Student: The target is the small subunit of exodeoxyribonuclease 7 from Chloroflexota: MNDNSKMNLESLSFEQAMQELEQIVTQLENGEQTLQETLAYYQRGQTLVQYCLRLLEQAELTIRTVNDEKP

The starting binder is a nanobody: QVQLQESGGGLVQAGGSLRLSCAASGRTSSIKIMGWFRQAPGKEREFVAAVGRLFDFTYYADSVKGRFTISRDNAKNTVFLQMNSLKPEDTAVYYCAGQSRFDLRRRLFGPDYWGKGTQVTVSS

A model of the two together, with the target as the first chain:
Amino acid sequence: MNDNSKMNLESLSFEQAMQELEQIVTQLENGEQTLQETLAYYQRGQTLVQYCLRLLEQAELTIRTVNDEKP
Amino acid sequence: QVQLQESGGGLVQAGGSLRLSCAASGRTSSIKIMGWFRQAPGKEREFVAAVGRLFDFTYYADSVKGRFTISRDNAKNTVFLQMNSLKPEDTAVYYCAGQSRFDLRRRLFGPDYWGKGTQVTVSS
Repeated sequence: MNDNSKMNLESLSFEQAMQELEQIVTQLENGEQTLQETLAYYQRGQTLVQYCLRLLEQAELTIRTVNDEKP
Repeated sequence: QVQLQESGGGLVQAGGSLRLSCAASGRTSSIKIMGWFRQAPGKEREFVAAVGRLFDFTYYADSVKGRFTISRDNAKNTVFLQMNSLKPEDTAVYYCAGQSRFDLRRRLFGPDYWGKGTQVTVSS
């Protein structure tokens, strides 16, 4: 499982990605970071949001496929 | 408190377009996600579209994908819903909604703030 040092985004679970995203939102709202840190948090947060939304869409498609009882 | 005010509703022929606006006022910095719901007579309120305020993302109900576009103007605390290729099935009261928690699992399913609604009527 990837940790923080060399992130492979697609190895993160939804829960791990959401947890990191929530921490990033908190950090950005505090406003205590340097400009460089703020830009890095924003870029990482934007990436994580798209990843989380992609995972949710995939889960919805999987649920629909399992529940679709074709004749 | 946050106040949401919709505008732009009206009557339009099938195939036509309308653009809804929602202006937020008050403590708008607390809103993390804004979006639109709609409610047709005798039906439950249903999700239409959402947009993030801090991060740039959008999400749409399947029934409106490709026809509706949500956008934002953060400097004016305003979101827009461009509705194209309108169908009689789109007839509903459209509500602007805001969610104060950043939680993608809900996808604006539990908004904290609601507008008064604006009527959209699509005649065949």

Where do they meet, numbering each chain sequentially?

Tutor: On the target's helices, where hydrophobic residues such as Leu21, Val25, Leu28, Val49 and Leu53 are bordered by Glu22, Glu29, Gln46 and Glu60. All structures and binding effects here are model predictions, and experiments might disagree. Each mutant is compared with the template, the best design so far.

Student: Binder Phe55, in CDR2, packs against target Leu21, Val25, Leu28, Tyr42, Gly45, Gln46 and Val49, while Arg105, in CDR3, touches target Phe14. With tyrosine in place of Phe55 and phenylalanine in place of Arg105, is affinity gained or lost?

Tutor: Predicted affinity falls sharply, and no reliable pose emerges. Burying a hydroxyl in that greasy pocket may be costly, though either mutation could be responsible.

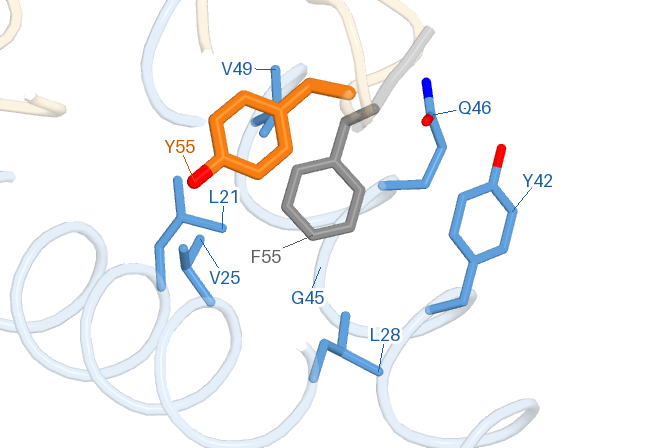
Tyrosine in place of Phe55, overlaid on the template's pose near target Leu21 and Tyr42, with the old side chain gray, the new orange and target residues blue. Here and below, any dashes link polar atoms that lie close in one sampled model; only those that persist from model to model count as bonds in the text.

Student: Binder Lys32, in CDR1, forms a salt bridge with target Glu29. What do arginine in place of Lys32 and isoleucine in place of the pocket residue Phe55 do to the complex?

Tutor: They are predicted to weaken it, leaving the pose uncertain. Arginine keeps the charge, so I suspect isoleucine fills the pocket poorly.

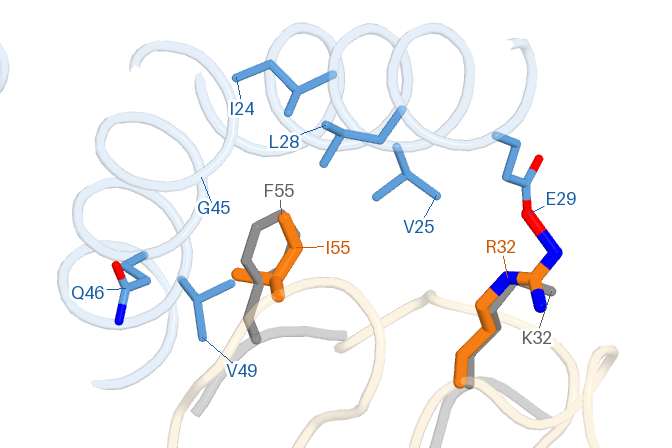
Arginine in place of Lys32 and isoleucine in place of Phe55, with target Glu29 and Val49.

Student: Binder Phe57, in CDR2, rests on target Val49 and Leu53; Phe102, in CDR3, on target Leu21, Val25 and Val49. Do tyrosine in place of Phe57 and valine in place of Phe102 make it stickier?

Tutor: No, much less sticky in the model, with no dependable pose. Added polarity or shortened reach could each spoil the hydrophobic packing.

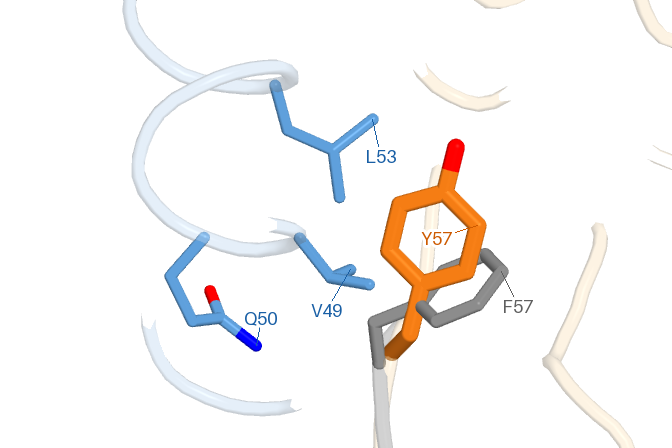
Tyrosine in place of Phe57, overlaid near target Val49 and Leu53.

Student: In CDR2, Asp56 makes backbone hydrogen bonds with target Gln46 and Gln50, and Tyr59 hydrogen-bonds to target Glu60. Are threonine in place of Asp56 and glutamate in place of Tyr59 beneficial?

Tutor: No, they are predicted to be very detrimental, with no trustworthy pose. Glutamate might repel target Glu60, and branched threonine might distort the loop.

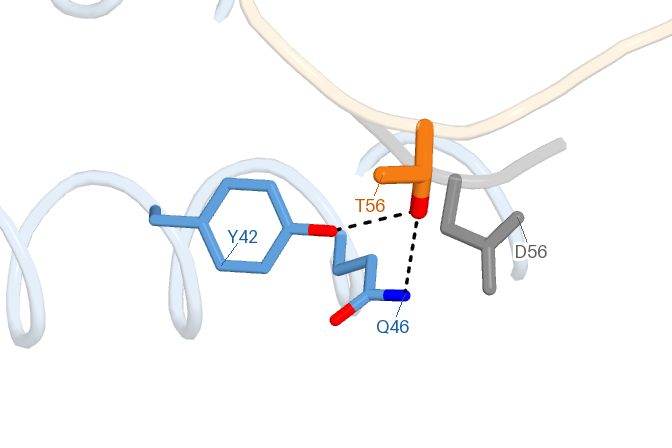
Threonine in place of Asp56, with target Tyr42 and Gln46.

Student: With only valine in place of Phe57, the ring on target Val49 and Leu53, would binding get stronger?

Tutor: No, predicted binding weakens greatly and the pose becomes unreliable. Valine is hydrophobic too, so the ring's size and shape probably matter.

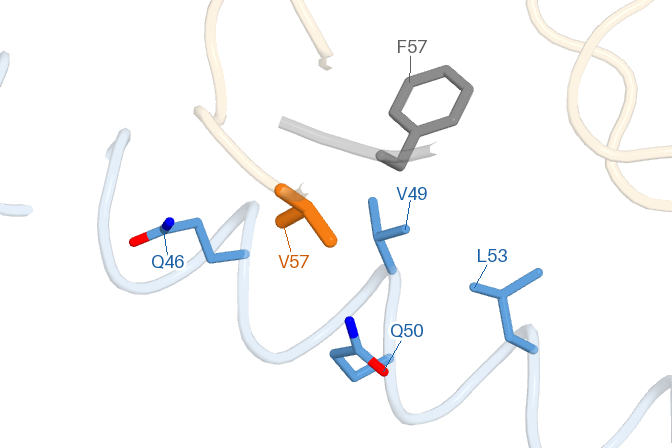
Valine in place of Phe57, with target Val49 and Leu53.

Student: CDR3's Gly110 and Pro111 make no lasting target contact. Do serine in place of Gly110 and alanine in place of Pro111 gain or lose affinity?

Tutor: They gain predicted affinity, and this mutant becomes the template. Neither new residue holds the target, and binder Phe55 loses target Val25, so contacts don't explain it. Perhaps the loop's shape changes.

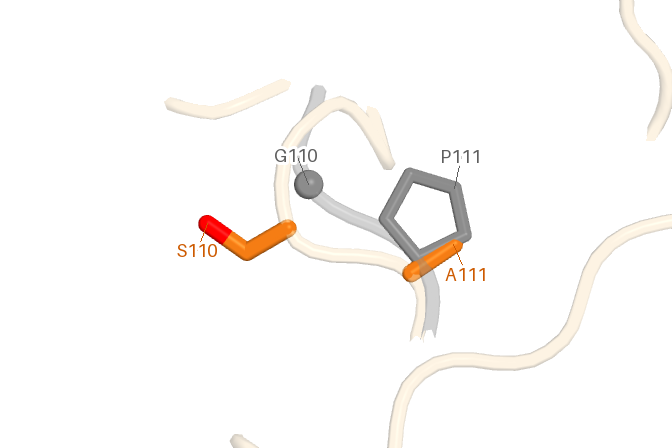
Serine in place of Gly110 and alanine in place of Pro111, with the old binder overlaid on the new pose.

Student: Binder Phe55 still fills its pocket, and Tyr59 now leans on target Leu53. What do threonine in place of Phe55 and leucine in place of Tyr59 do?

Tutor: They greatly weaken the modelled complex, which has no convincing pose. Both remove aromatic rings, and small, polar threonine probably leaves the pocket underfilled.

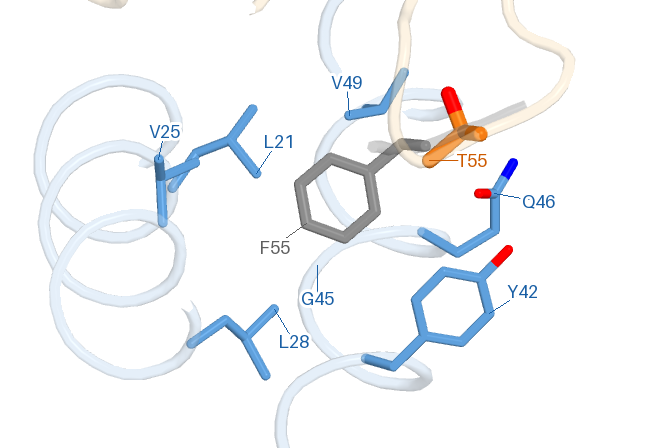
Threonine in place of Phe55, overlaid near target Leu21, Leu28 and Tyr42.

Student: Binder Leu54, beside the pocket residue in CDR2, touches target Val25 and Leu28. Do glutamate in place of Leu54 and tyrosine in place of Phe55 make it stickier?

Tutor: No, far less sticky by prediction, without a settled pose. Both bring polar groups to hydrophobic surface, and target Glu29 might repel the glutamate.

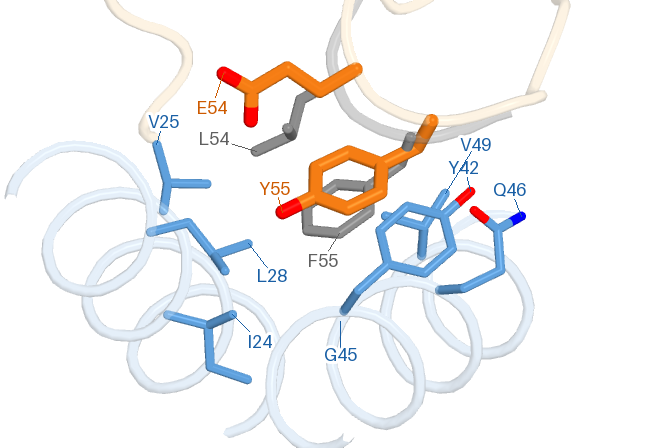
Glutamate in place of Leu54 and tyrosine in place of Phe55, overlaid near target Val25 and Leu28.

Student: Binder Asp56 bonds with the target's two glutamines, and Phe57 covers target Val49 and Leu53. Are serine in place of Asp56 and histidine in place of Phe57 beneficial?

Tutor: No, the predicted harm is large, and the pose is unclear. Histidine may be too polar there, or serine may support the loop less well.

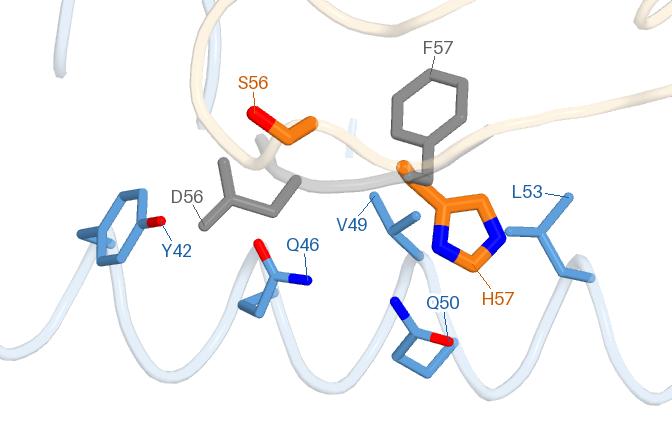
Serine in place of Asp56 and histidine in place of Phe57, overlaid near target Gln46 and Leu53.

Student: CDR3's Leu104 packs against target Met18 and Leu53. Would serine in place of Leu104 strengthen binding?

Tutor: No, binding is expected to weaken greatly, with no reliable pose. This single mutation suggests that leucine is a hydrophobic anchor which serine cannot replace.

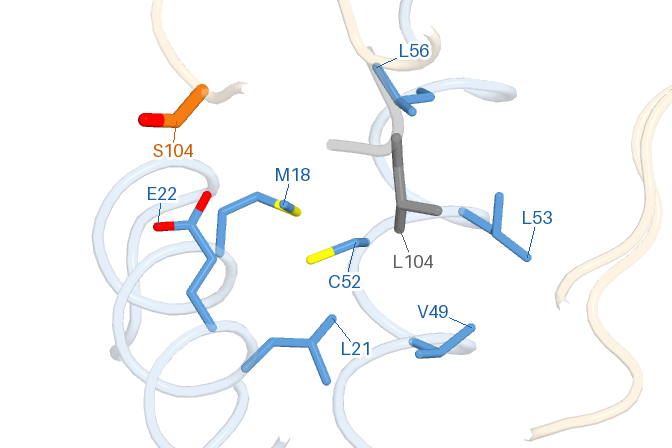
Serine in place of Leu104, overlaid near target Met18 and Leu53.

Student: Does asparagine in place of Phe55, alone in that pocket by target Leu21 and Tyr42, gain or lose affinity?

Tutor: It loses much predicted affinity, and no credible pose remains. A small amide probably leaves empty space and buries unsatisfied polar atoms.

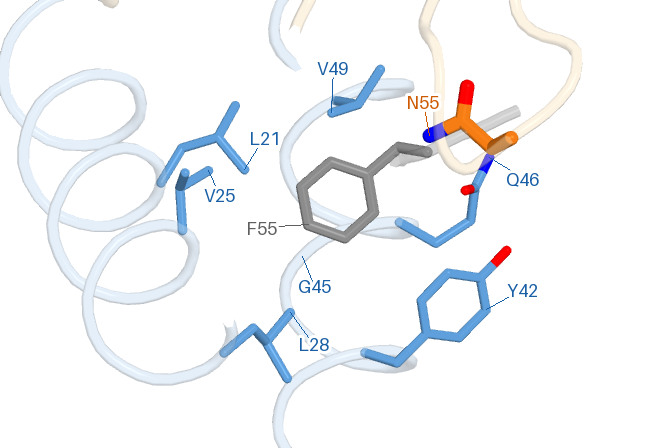
Asparagine in place of Phe55, overlaid near target Leu21, Tyr42 and Val49.

Student: Binder Leu54 touches target Val25 and Leu28, and Phe57 target Val49 and Leu53. What do tryptophan in place of Leu54 and alanine in place of Phe57 do?

Tutor: They weaken the predicted complex, though a pose survives. Tryptophan keeps leucine's contacts and adds packing and a hydrogen bond with target Glu29. Alanine reaches only Val49, and binder Asp56 loses its bond to target Gln46. Those losses may outweigh the gains.

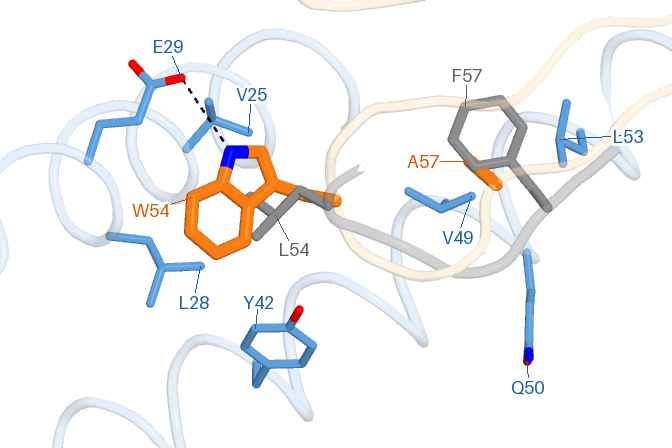
Tryptophan in place of Leu54 and alanine in place of Phe57, with target Glu29 and Val49.

Student: Binder Phe102 contacts target Leu21, Val25 and Val49. Does methionine in place of Phe102 make it stickier?

Tutor: Yes, stickier in the model, so this is the new template. Methionine keeps Leu21 and Val25 but gives up Val49. Its flexible chain may fit more comfortably than a rigid ring.

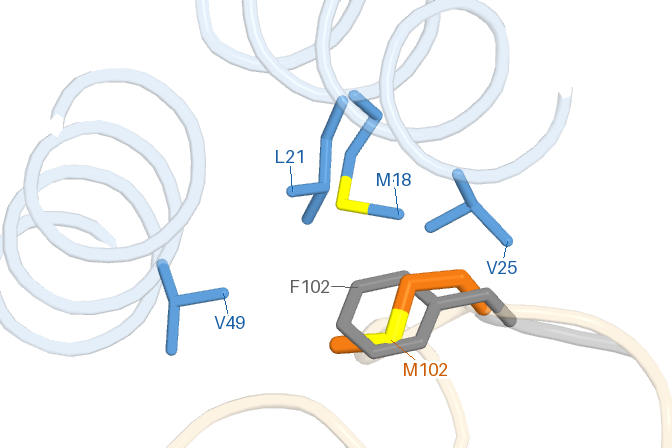
Methionine in place of Phe102, with target Leu21, Val25 and Val49.

Student: Binder Leu54 and Phe55 now both touch target Val25 and Leu28. Are arginine in place of Leu54 and glutamate in place of Phe55 beneficial?

Tutor: No, they are computed to be very detrimental, with no dependable pose. Stripping water from charges to bury them against hydrocarbon is probably too costly.

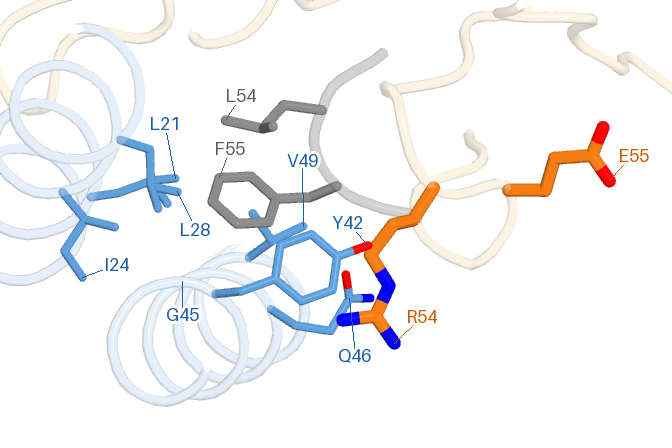
Arginine in place of Leu54 and glutamate in place of Phe55, overlaid near target Leu21 and Leu28.

Student: Would tryptophan in place of Asp56, whose backbone bonds involve target Gln46 and Gln50, strengthen binding?

Tutor: No, predicted binding weakens sharply, and the pose is in doubt. Even backbone bonds can depend on a side chain, and aspartate may hold the loop in shape.

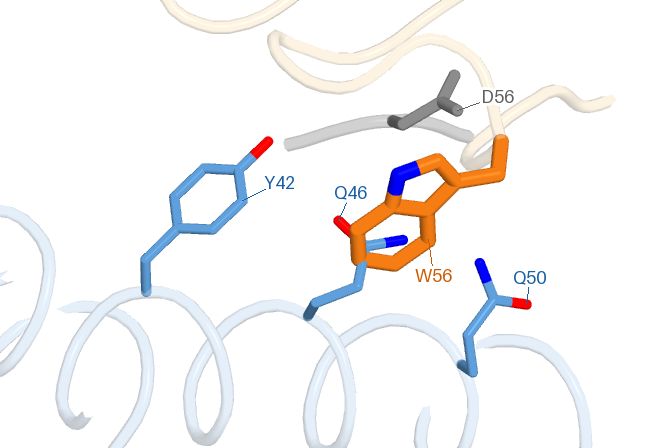
Tryptophan in place of Asp56, overlaid near target Gln46 and Gln50.

Student: Binder Met102 touches target Leu21 and Val25; CDR3's Leu108 has no stable contact. Do phenylalanine in place of Met102 and threonine in place of Leu108 gain or lose affinity?

Tutor: They lose predicted affinity. The ring regains target Val49, threonine makes no lasting contact, and binder Arg107 loses its salt bridge with target Glu60. That fits the earlier preference for methionine, though threonine may contribute.

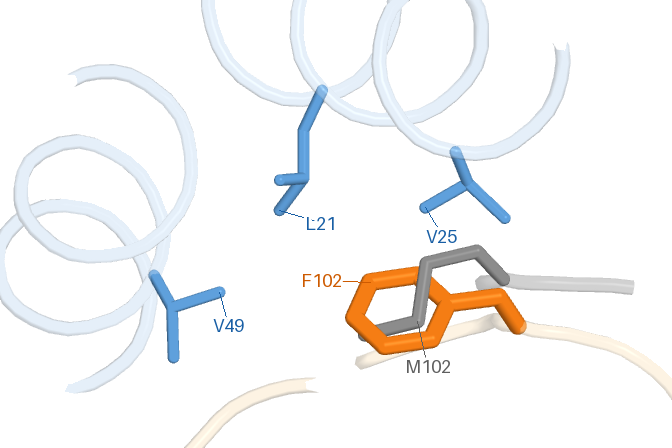
Phenylalanine in place of Met102, with target Leu21, Val25 and Val49.

Student: The template retains that bridge from Arg107 to target Glu60, with Leu108 still unengaged. What do leucine in place of Arg107 and methionine in place of Leu108 do?

Tutor: They strengthen the modelled complex, and both enter the template. Leucine only grazes target Leu53 and Leu56, and methionine brushes Glu60. Binder Tyr59 gains a hydrogen bond to target Glu57's backbone, and binder Leu104 reaches target Cys52. Better seating of these neighbors may outweigh the lost bridge.

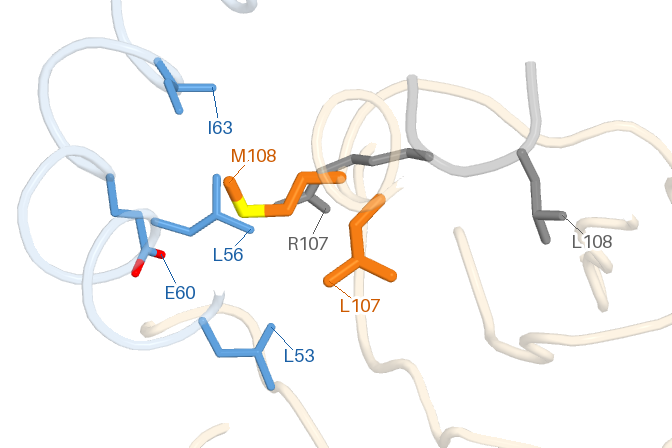
Leucine in place of Arg107 and methionine in place of Leu108, with target Leu53, Leu56 and Glu60.

Student: Binder Phe55 sits among target Leu21, Leu28, Tyr42, Gly45, Gln46 and Val49. Does tryptophan in place of Phe55 make it stickier?

Tutor: No, less sticky by prediction. Tryptophan adds target Ile24, Val25 and a hydrogen bond to Tyr42's backbone. However, binder Leu54 loses target Val25, Asp56 its bond to target Gln50, and Leu104 target Val49. The larger ring seems to displace its neighbors.

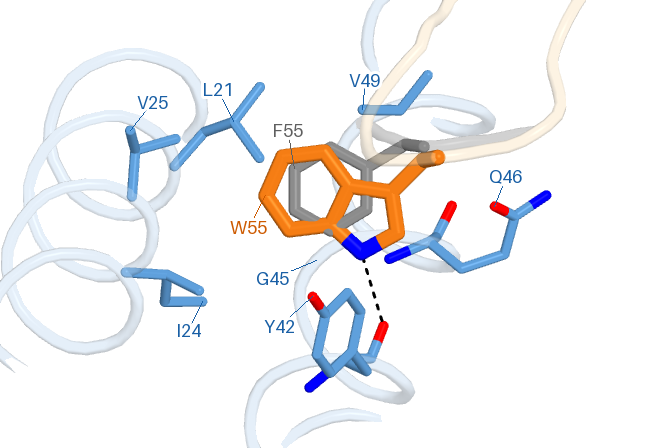
Tryptophan in place of Phe55, with target Ile24, Val25 and Tyr42.

Student: Binder Arg105 touches target Phe14 and now pairs with Glu22, while binder Met108 brushes target Glu60. Are leucine in place of Arg105 and leucine in place of Met108 beneficial?

Tutor: No, they are predicted to be inconsequential, so the template stays. Leu105 keeps Phe14 without the salt bridge, Leu108 packs against target Leu56 and Glu60, and binder Tyr59 also gains target Leu56. Added packing may offset the lost charge pair.

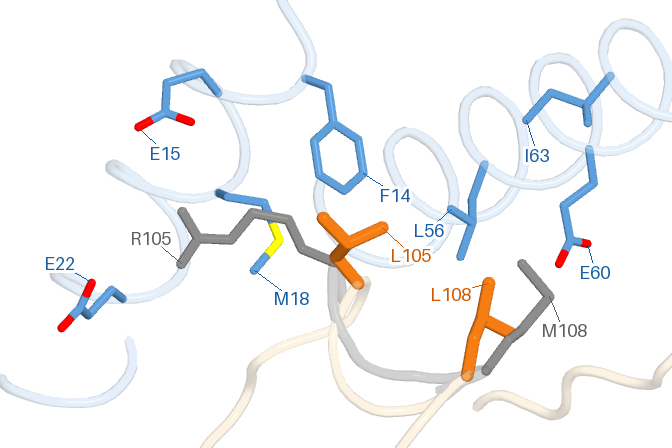
Leucine in place of both Arg105 and Met108, with target Phe14, Glu22 and Leu56.

Student: Which design is best overall?

Tutor: The one carrying Met102, Leu107, Met108, Ser110 and Ala111. It is predicted to bind far better than the start, with moderate confidence in its interface: QVQLQESGGGLVQAGGSLRLSCAASGRTSSIKIMGWFRQAPGKEREFVAAVGRLFDFTYYADSVKGRFTISRDNAKNTVFLQMNSLKPEDTAVYYCAGQSRMDLRRLMFSADYWGKGTQVTVSS

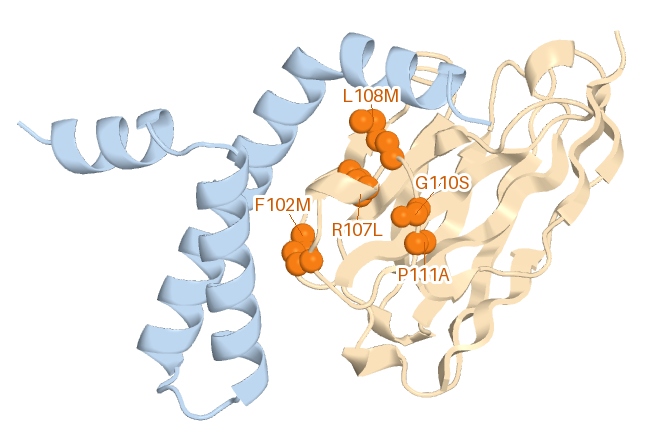
The final complex, with the target pale blue, the binder pale orange and changed side chains as orange spheres.

Student: What does this target want from a binder?

Tutor: The predictions favor a closely fitted hydrophobic core. On the binder, that means phenylalanine at 55 in the pocket, phenylalanine at 57 over target Val49 and Leu53, leucine at 104 by target Met18, and flexible methionine at 102. They also favor keeping Asp56 for the loop's hydrogen bonds and, less certainly, Leu54 and Tyr59.

Around that core, binder Lys32 pairs with target Glu29, Arg101 and Arg105 with target Glu22, and framework Asp62 and Lys65 with target Arg64 and Glu57, respectively. No mutant isolates these bridges, and the one from binder Arg107 appears dispensable. CDR3 offers room to improve, with Leu107 and Met108 favored as one pair and Ser110 and Ala111 as another.

The predictions argue against small, polar or charged replacements in the core, and against extra bulk that wins contacts at its neighbors' expense.